The target, the uncharacterized Escherichia coli protein YtiA: MKEFLFLFHSTVGVIQTRKALQAAGMTFRVSDIPRDLRGGCGLCIWLTCPPGEEIQWVIPGLTESIYCQQDGVWRCIAHYGVSPR

The starting design, an 86-residue minibinder: NLKMKEIKLYGDGEPAYLILMSDGNVYYIYDGKVTRLYYTKERREEFKEKLKKLLIDFEGNEEYAEDAAEIVADFVNEWLEEAAAQ

Here is the predicted structure of the unmutated complex.
Amino acid sequence: MKEFLFLFHSTVGVIQTRKALQAAGMTFRVSDIPRDLRGGCGLCIWLTCPPGEEIQWVIPGLTESIYCQQDGVWRCIAHYGVSPR
Amino acid sequence: NLKMKEIKLYGDGEPAYLILMSDGNVYYIYDGKVTRLYYTKERREEFKEKLKKLLIDFEGNEEYAEDAAEIVADFVNEWLEEAAAQ
């Protein structure tokens, strides 16, 4: 089990991803974006799952990126470009 | 010691901001207006209902506004507990 941090292009991404995770009974929490990751005050989702399972929760157009933390260092493991919506 | 947390809600239009104060005051800032809300565990449902009404204008969708109000209420509750534990 590992923790993955999901960032989103908009708050709608947080809403829809939380709804999907909750419906599937996944272990997650909504939090503000860590300051040492990026200067911002948006919301993000911490997902706990087996490595490799996190990518199934990506929503095209809404998910911006996925990070994990290794030895105190943030590692971007996926990044999705800006979507028209 | 009074603590503050800023939360930005964003999409394709004007962002909305929430300013959380460790005394339970929450300020919603959108469309050039500031609206004061107050959070306690005992008044959680009142907080959510007032926030949902404000978020309808921001989200343009009542279901999304209700979901966002739930998310914010959970975040505010956890943040206030953390602030009190310091």

The site on YtiA includes a helix bearing T11, V12, I15, Q16, R18 and K19, the strand residues F8, V30, S31, D32 and L43, and loops around S10 and C41. The binder lays its first strand against target C41, the following loop beside target S10, and its second helix across the target's helix and strands.

All structures and binding effects here are predicted rather than measured, and may be mistaken. Each mutant is made from and compared with the template, the best design so far.

## G11S/I71E

Would swapping the template for G11S/I71E improve predicted binding? No, it is a large setback. Binder I71 rests against target I15, R18 and V30, while binder G11 only grazes target S10. The mutant cannot be placed reliably. Burying a charge at 71 is a plausible cause, though losing the loop glycine may also matter. The template stays.

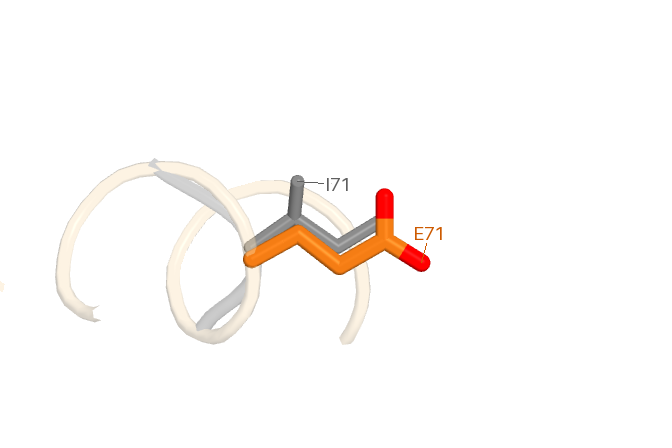
I71E, with the old binder laid onto the new pose; close-ups show old side chains in gray, new ones in orange and any target residues in blue. Each close-up shows one of several predicted models, with close polar atoms joined by dashes; the discussion ignores those that don't recur across predictions.

## D67L

Would D67L make the binder hold the target any differently? No, predicted binding is essentially the same. Leucine keeps the contact with target I15 but gives up the salt bridge to target K19, which suggests that this charge pair is dispensable. The template keeps D67.

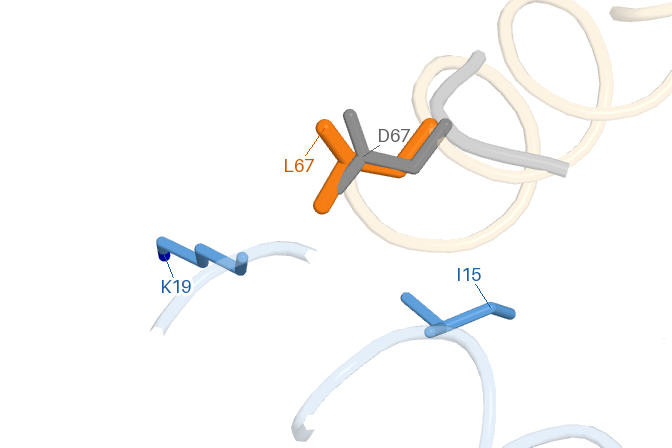
D67L with target I15 and K19.

## F75M

Weaker or stronger: the binder with F75M? Weaker, by prediction. The phenylalanine lies against target S31 and D32, whereas methionine meets target L43. The binder's first strand also loses contacts, including the backbone hydrogen bond from its K8 to target C41. The rigid ring may help seat that strand, and F75 is kept.

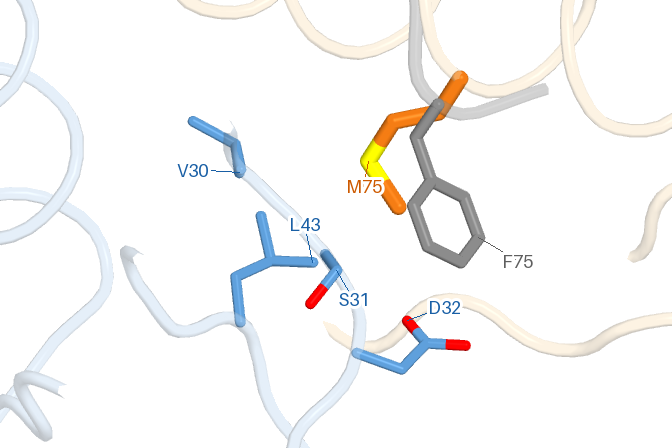
F75M with target V30, S31, D32 and L43.

## Y10M/I56R/A85S

How does Y10M/I56R/A85S compare with the template? It is expected to underperform. Binder Y10 touches target H9 and S10 and hydrogen-bonds with target F8 and T11, while binder I56 and A85 make no lasting contact. That casts suspicion on Y10M, but the mutant's placement is uncertain, and the other replacements could disturb the binder's fold. None is retained.

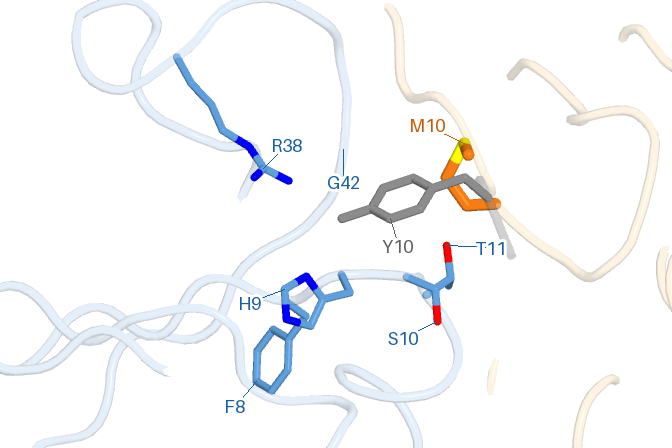
Y10M with target F8, H9, S10 and T11.

## F75H

What is the verdict on F75H: a help, a hindrance or neither? A predicted hindrance. The template's ring covers target S31 and D32, but the mutant has no dependable bound arrangement. Histidine is smaller and more polar, so together with F75M this suggests that the position needs both a ring and hydrophobic bulk. F75 stays.

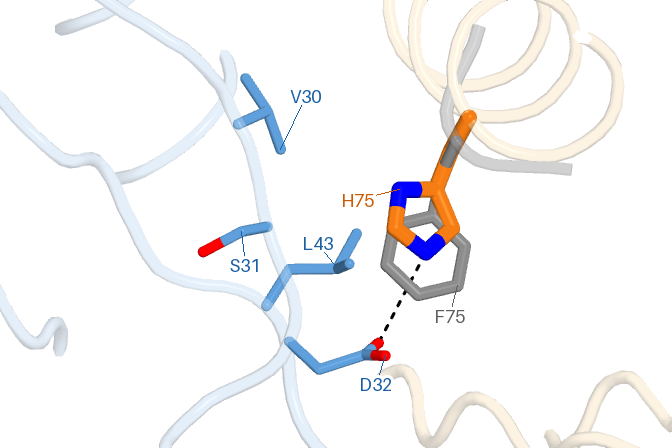
F75H with target V30, S31, D32 and L43.

## K8L/I71M

Any binding penalty or bonus from K8L/I71M? A computed bonus. Binder L8 keeps lysine's packing and backbone hydrogen bond with target C41. Binder M71 still meets target I15, R18 and V30 and also reaches L43, although binder Y64 loses its hydrogen bond to target Q16. Either a less polar neighbor for the cysteine or methionine's longer reach could explain the gain. This mutant becomes the template.

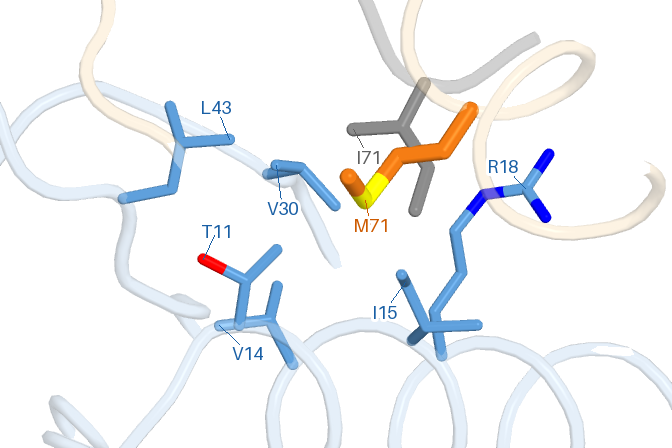
I71M with target I15, R18, V30 and L43.

## Y10M/M71L

Would trading the template for Y10M/M71L improve the design? No, it is a predicted setback. Binder M10 keeps the backbone bonds to target T11 but loses the hydrogen bond to target F8 and the contact with H9. Binder L71 no longer reaches target I15 or L43, and binder D67 and A68 also come away from I15. Looser helix packing may be responsible, but its effect cannot be separated from the loop change. Both replacements are dropped.

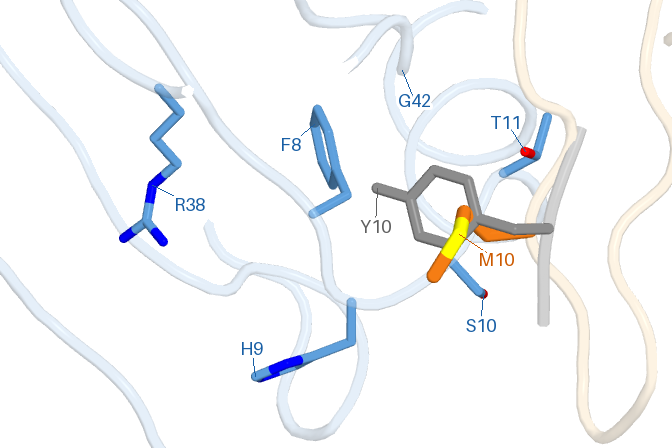
Y10M beside target F8, H9, S10 and T11.

## Y10N/M71S

Would Y10N/M71S bind any differently from the template? Yes, far more weakly, according to the prediction. No trustworthy bound structure emerges. Serine is probably too small and polar to fill methionine's place among target I15, V30 and L43, and asparagine may not replace tyrosine against target H9 and S10. The template is unchanged.

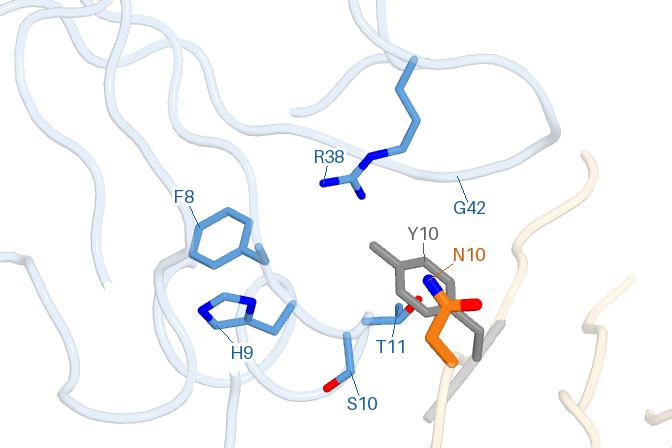
Y10N with target F8, H9, S10 and T11.

## E6V

Is the binder weaker or stronger with E6V? Stronger, as modelled. Both side chains lean on target C41, so the contacts do not explain the gain. Valine generally favors strands and removes a charge beside the cysteine, either of which could help. V6 joins the template.

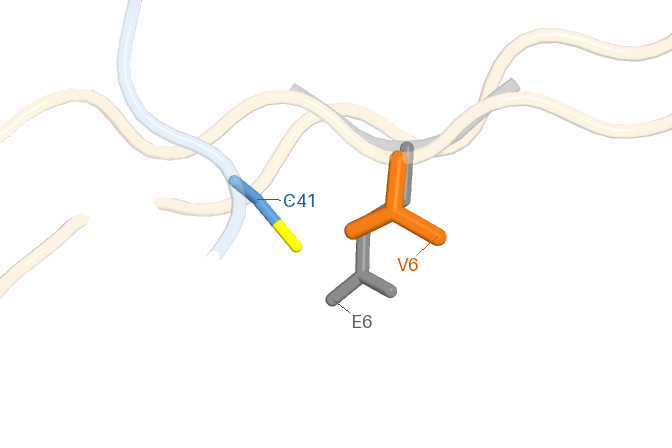
E6V with target C41.

## Y10K/E59F/M71I

How does Y10K/E59F/M71I measure up against the template? It is expected to outperform it. Binder K10 loses tyrosine's contact with target H9 but preserves the hydrogen bonds to target F8 and T11. Where binder E59 only brushes target V12, F59 settles against T11, V12 and I15. Position 71 returns to isoleucine and gives up target L43, while binder Y64 regains its bond to target Q16. Covering the helix's hydrophobic face with F59 is an appealing explanation, though no mutant isolates it. All three replacements are carried forward.

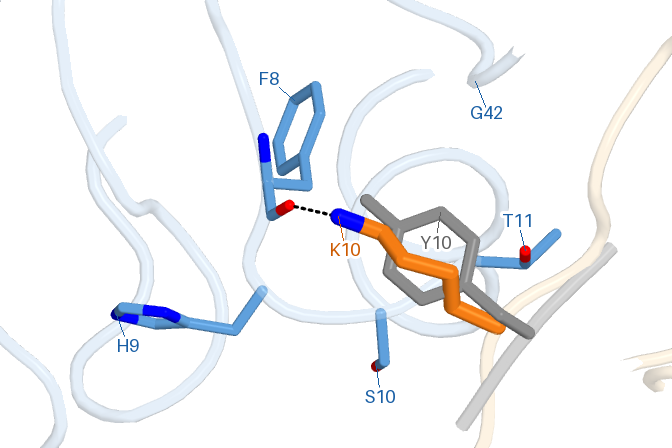
Y10K with target F8, H9, S10, T11 and G42.

## K10M/E70D

Is K10M/E70D a help, a hindrance or neither? Neither, really, in the prediction. Binder M10 loses the hydrogen bond to target F8, while binder D70 forms a salt bridge with target R18, which E70 hardly reaches. These changes may cancel, or each may matter little. The template stays.

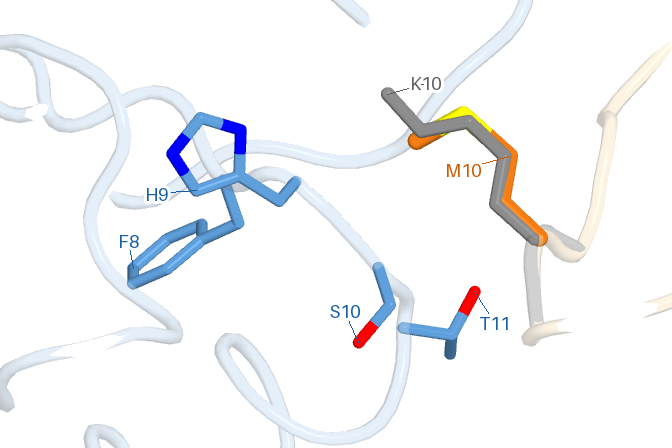
K10M with target F8, H9, S10 and T11.

## L9T/I71W

Any penalty or bonus from L9T/I71W? A large predicted penalty. The mutant has no reliable placement on the target. Tryptophan may be too bulky for isoleucine's spot among target I15, R18 and V30. Binder L9 only skims target T11 and L43, but threonine there could weaken the binder's own core. Neither replacement is kept.

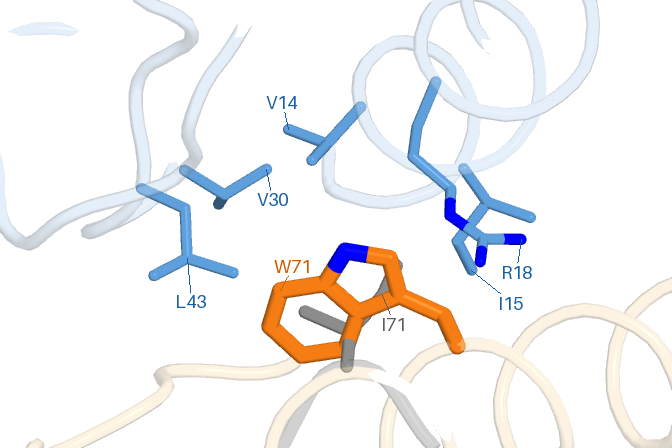
I71W with target V14, I15, R18, V30 and L43.

## K10M/F59M

Would switching to K10M/F59M improve predicted binding? No, it is a setback. Binder M59 touches target I15 but leaves T11 and V12, and binder A68 loses target I15. Binder M10 again lacks the bond to target F8, and new bonds from binder G11 and D12 to target R85 apparently do not compensate. Since K10M is tolerated alongside E70D, losing the ring at 59 is the likelier cause. The template holds.

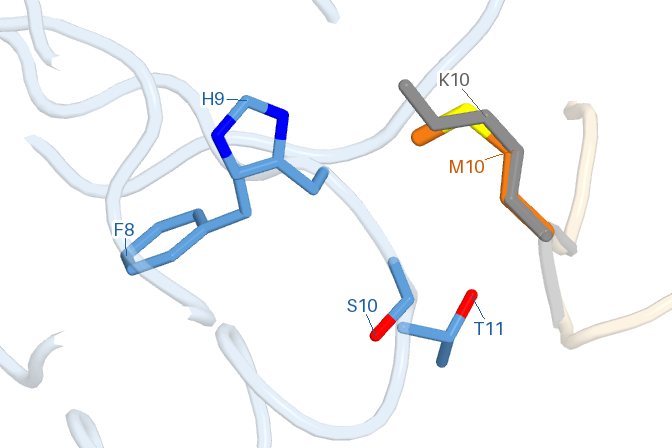
K10M beside target F8, H9, S10 and T11.

## K10V/Y64M/E70Y

Would K10V/Y64M/E70Y change how the binder holds the target? Yes, it is predicted to bind more weakly. Binder V10 loses the hydrogen bond to target F8, and binder M64 stays against target V12 and I15 but loses the bond to Q16. Binder Y70 gains contact with target R18. The lost polar bonds may outweigh that gain, though no single replacement can be blamed. None is adopted.

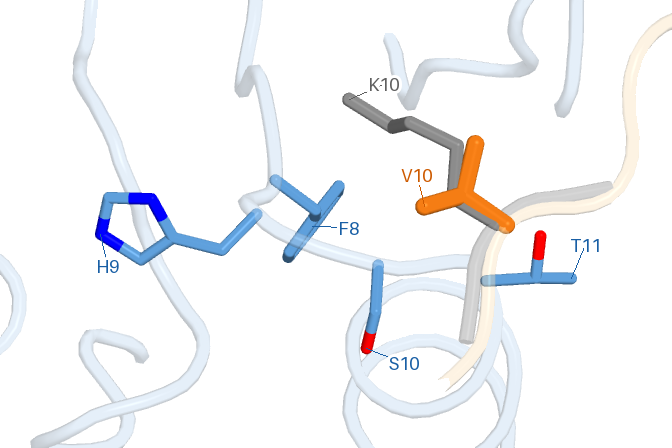
K10V with target F8, H9, S10 and T11.

## The final design

The best design is the template reached with Y10K/E59F/M71I. It differs from the start by E6V/K8L/Y10K/E59F, ranks far above it, and has a confidently predicted interface.

Its sequence: NLKMKVILLKGDGEPAYLILMSDGNVYYIYDGKVTRLYYTKERREEFKEKLKKLLIDFFGNEEYAEDAAEIVADFVNEWLEEAAAQ

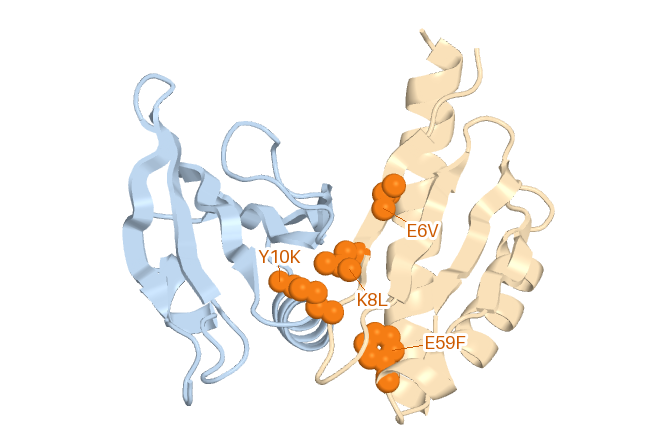
The final complex, with the target in pale blue, the binder in pale orange and the side chains that differ from the start as orange spheres.

## What does YtiA want from a binder?

The predictions favor a strand that bonds through its backbone to target C41, with nonpolar side chains at binder positions 6 to 8. Binder position 10 holds target T11 through its backbone and allows some variety, with lysine or tyrosine also bonding to target F8.

Against the target's helix, they favor hydrophobic cover around V12 and I15, supplied by binder F59, Y64, A68 and a medium-sized isoleucine or methionine at 71. Phenylalanine at binder position 75 does better than methionine or histidine beside target S31 and D32. Salt bridges join binder K5 to target D32 and binder E63 and D67 to target K19, though the one from D67 appears optional.

The predictions argue most against a charged, small polar or very bulky residue at binder position 71. Every mutant that fares far worse carries one, although always alongside another replacement.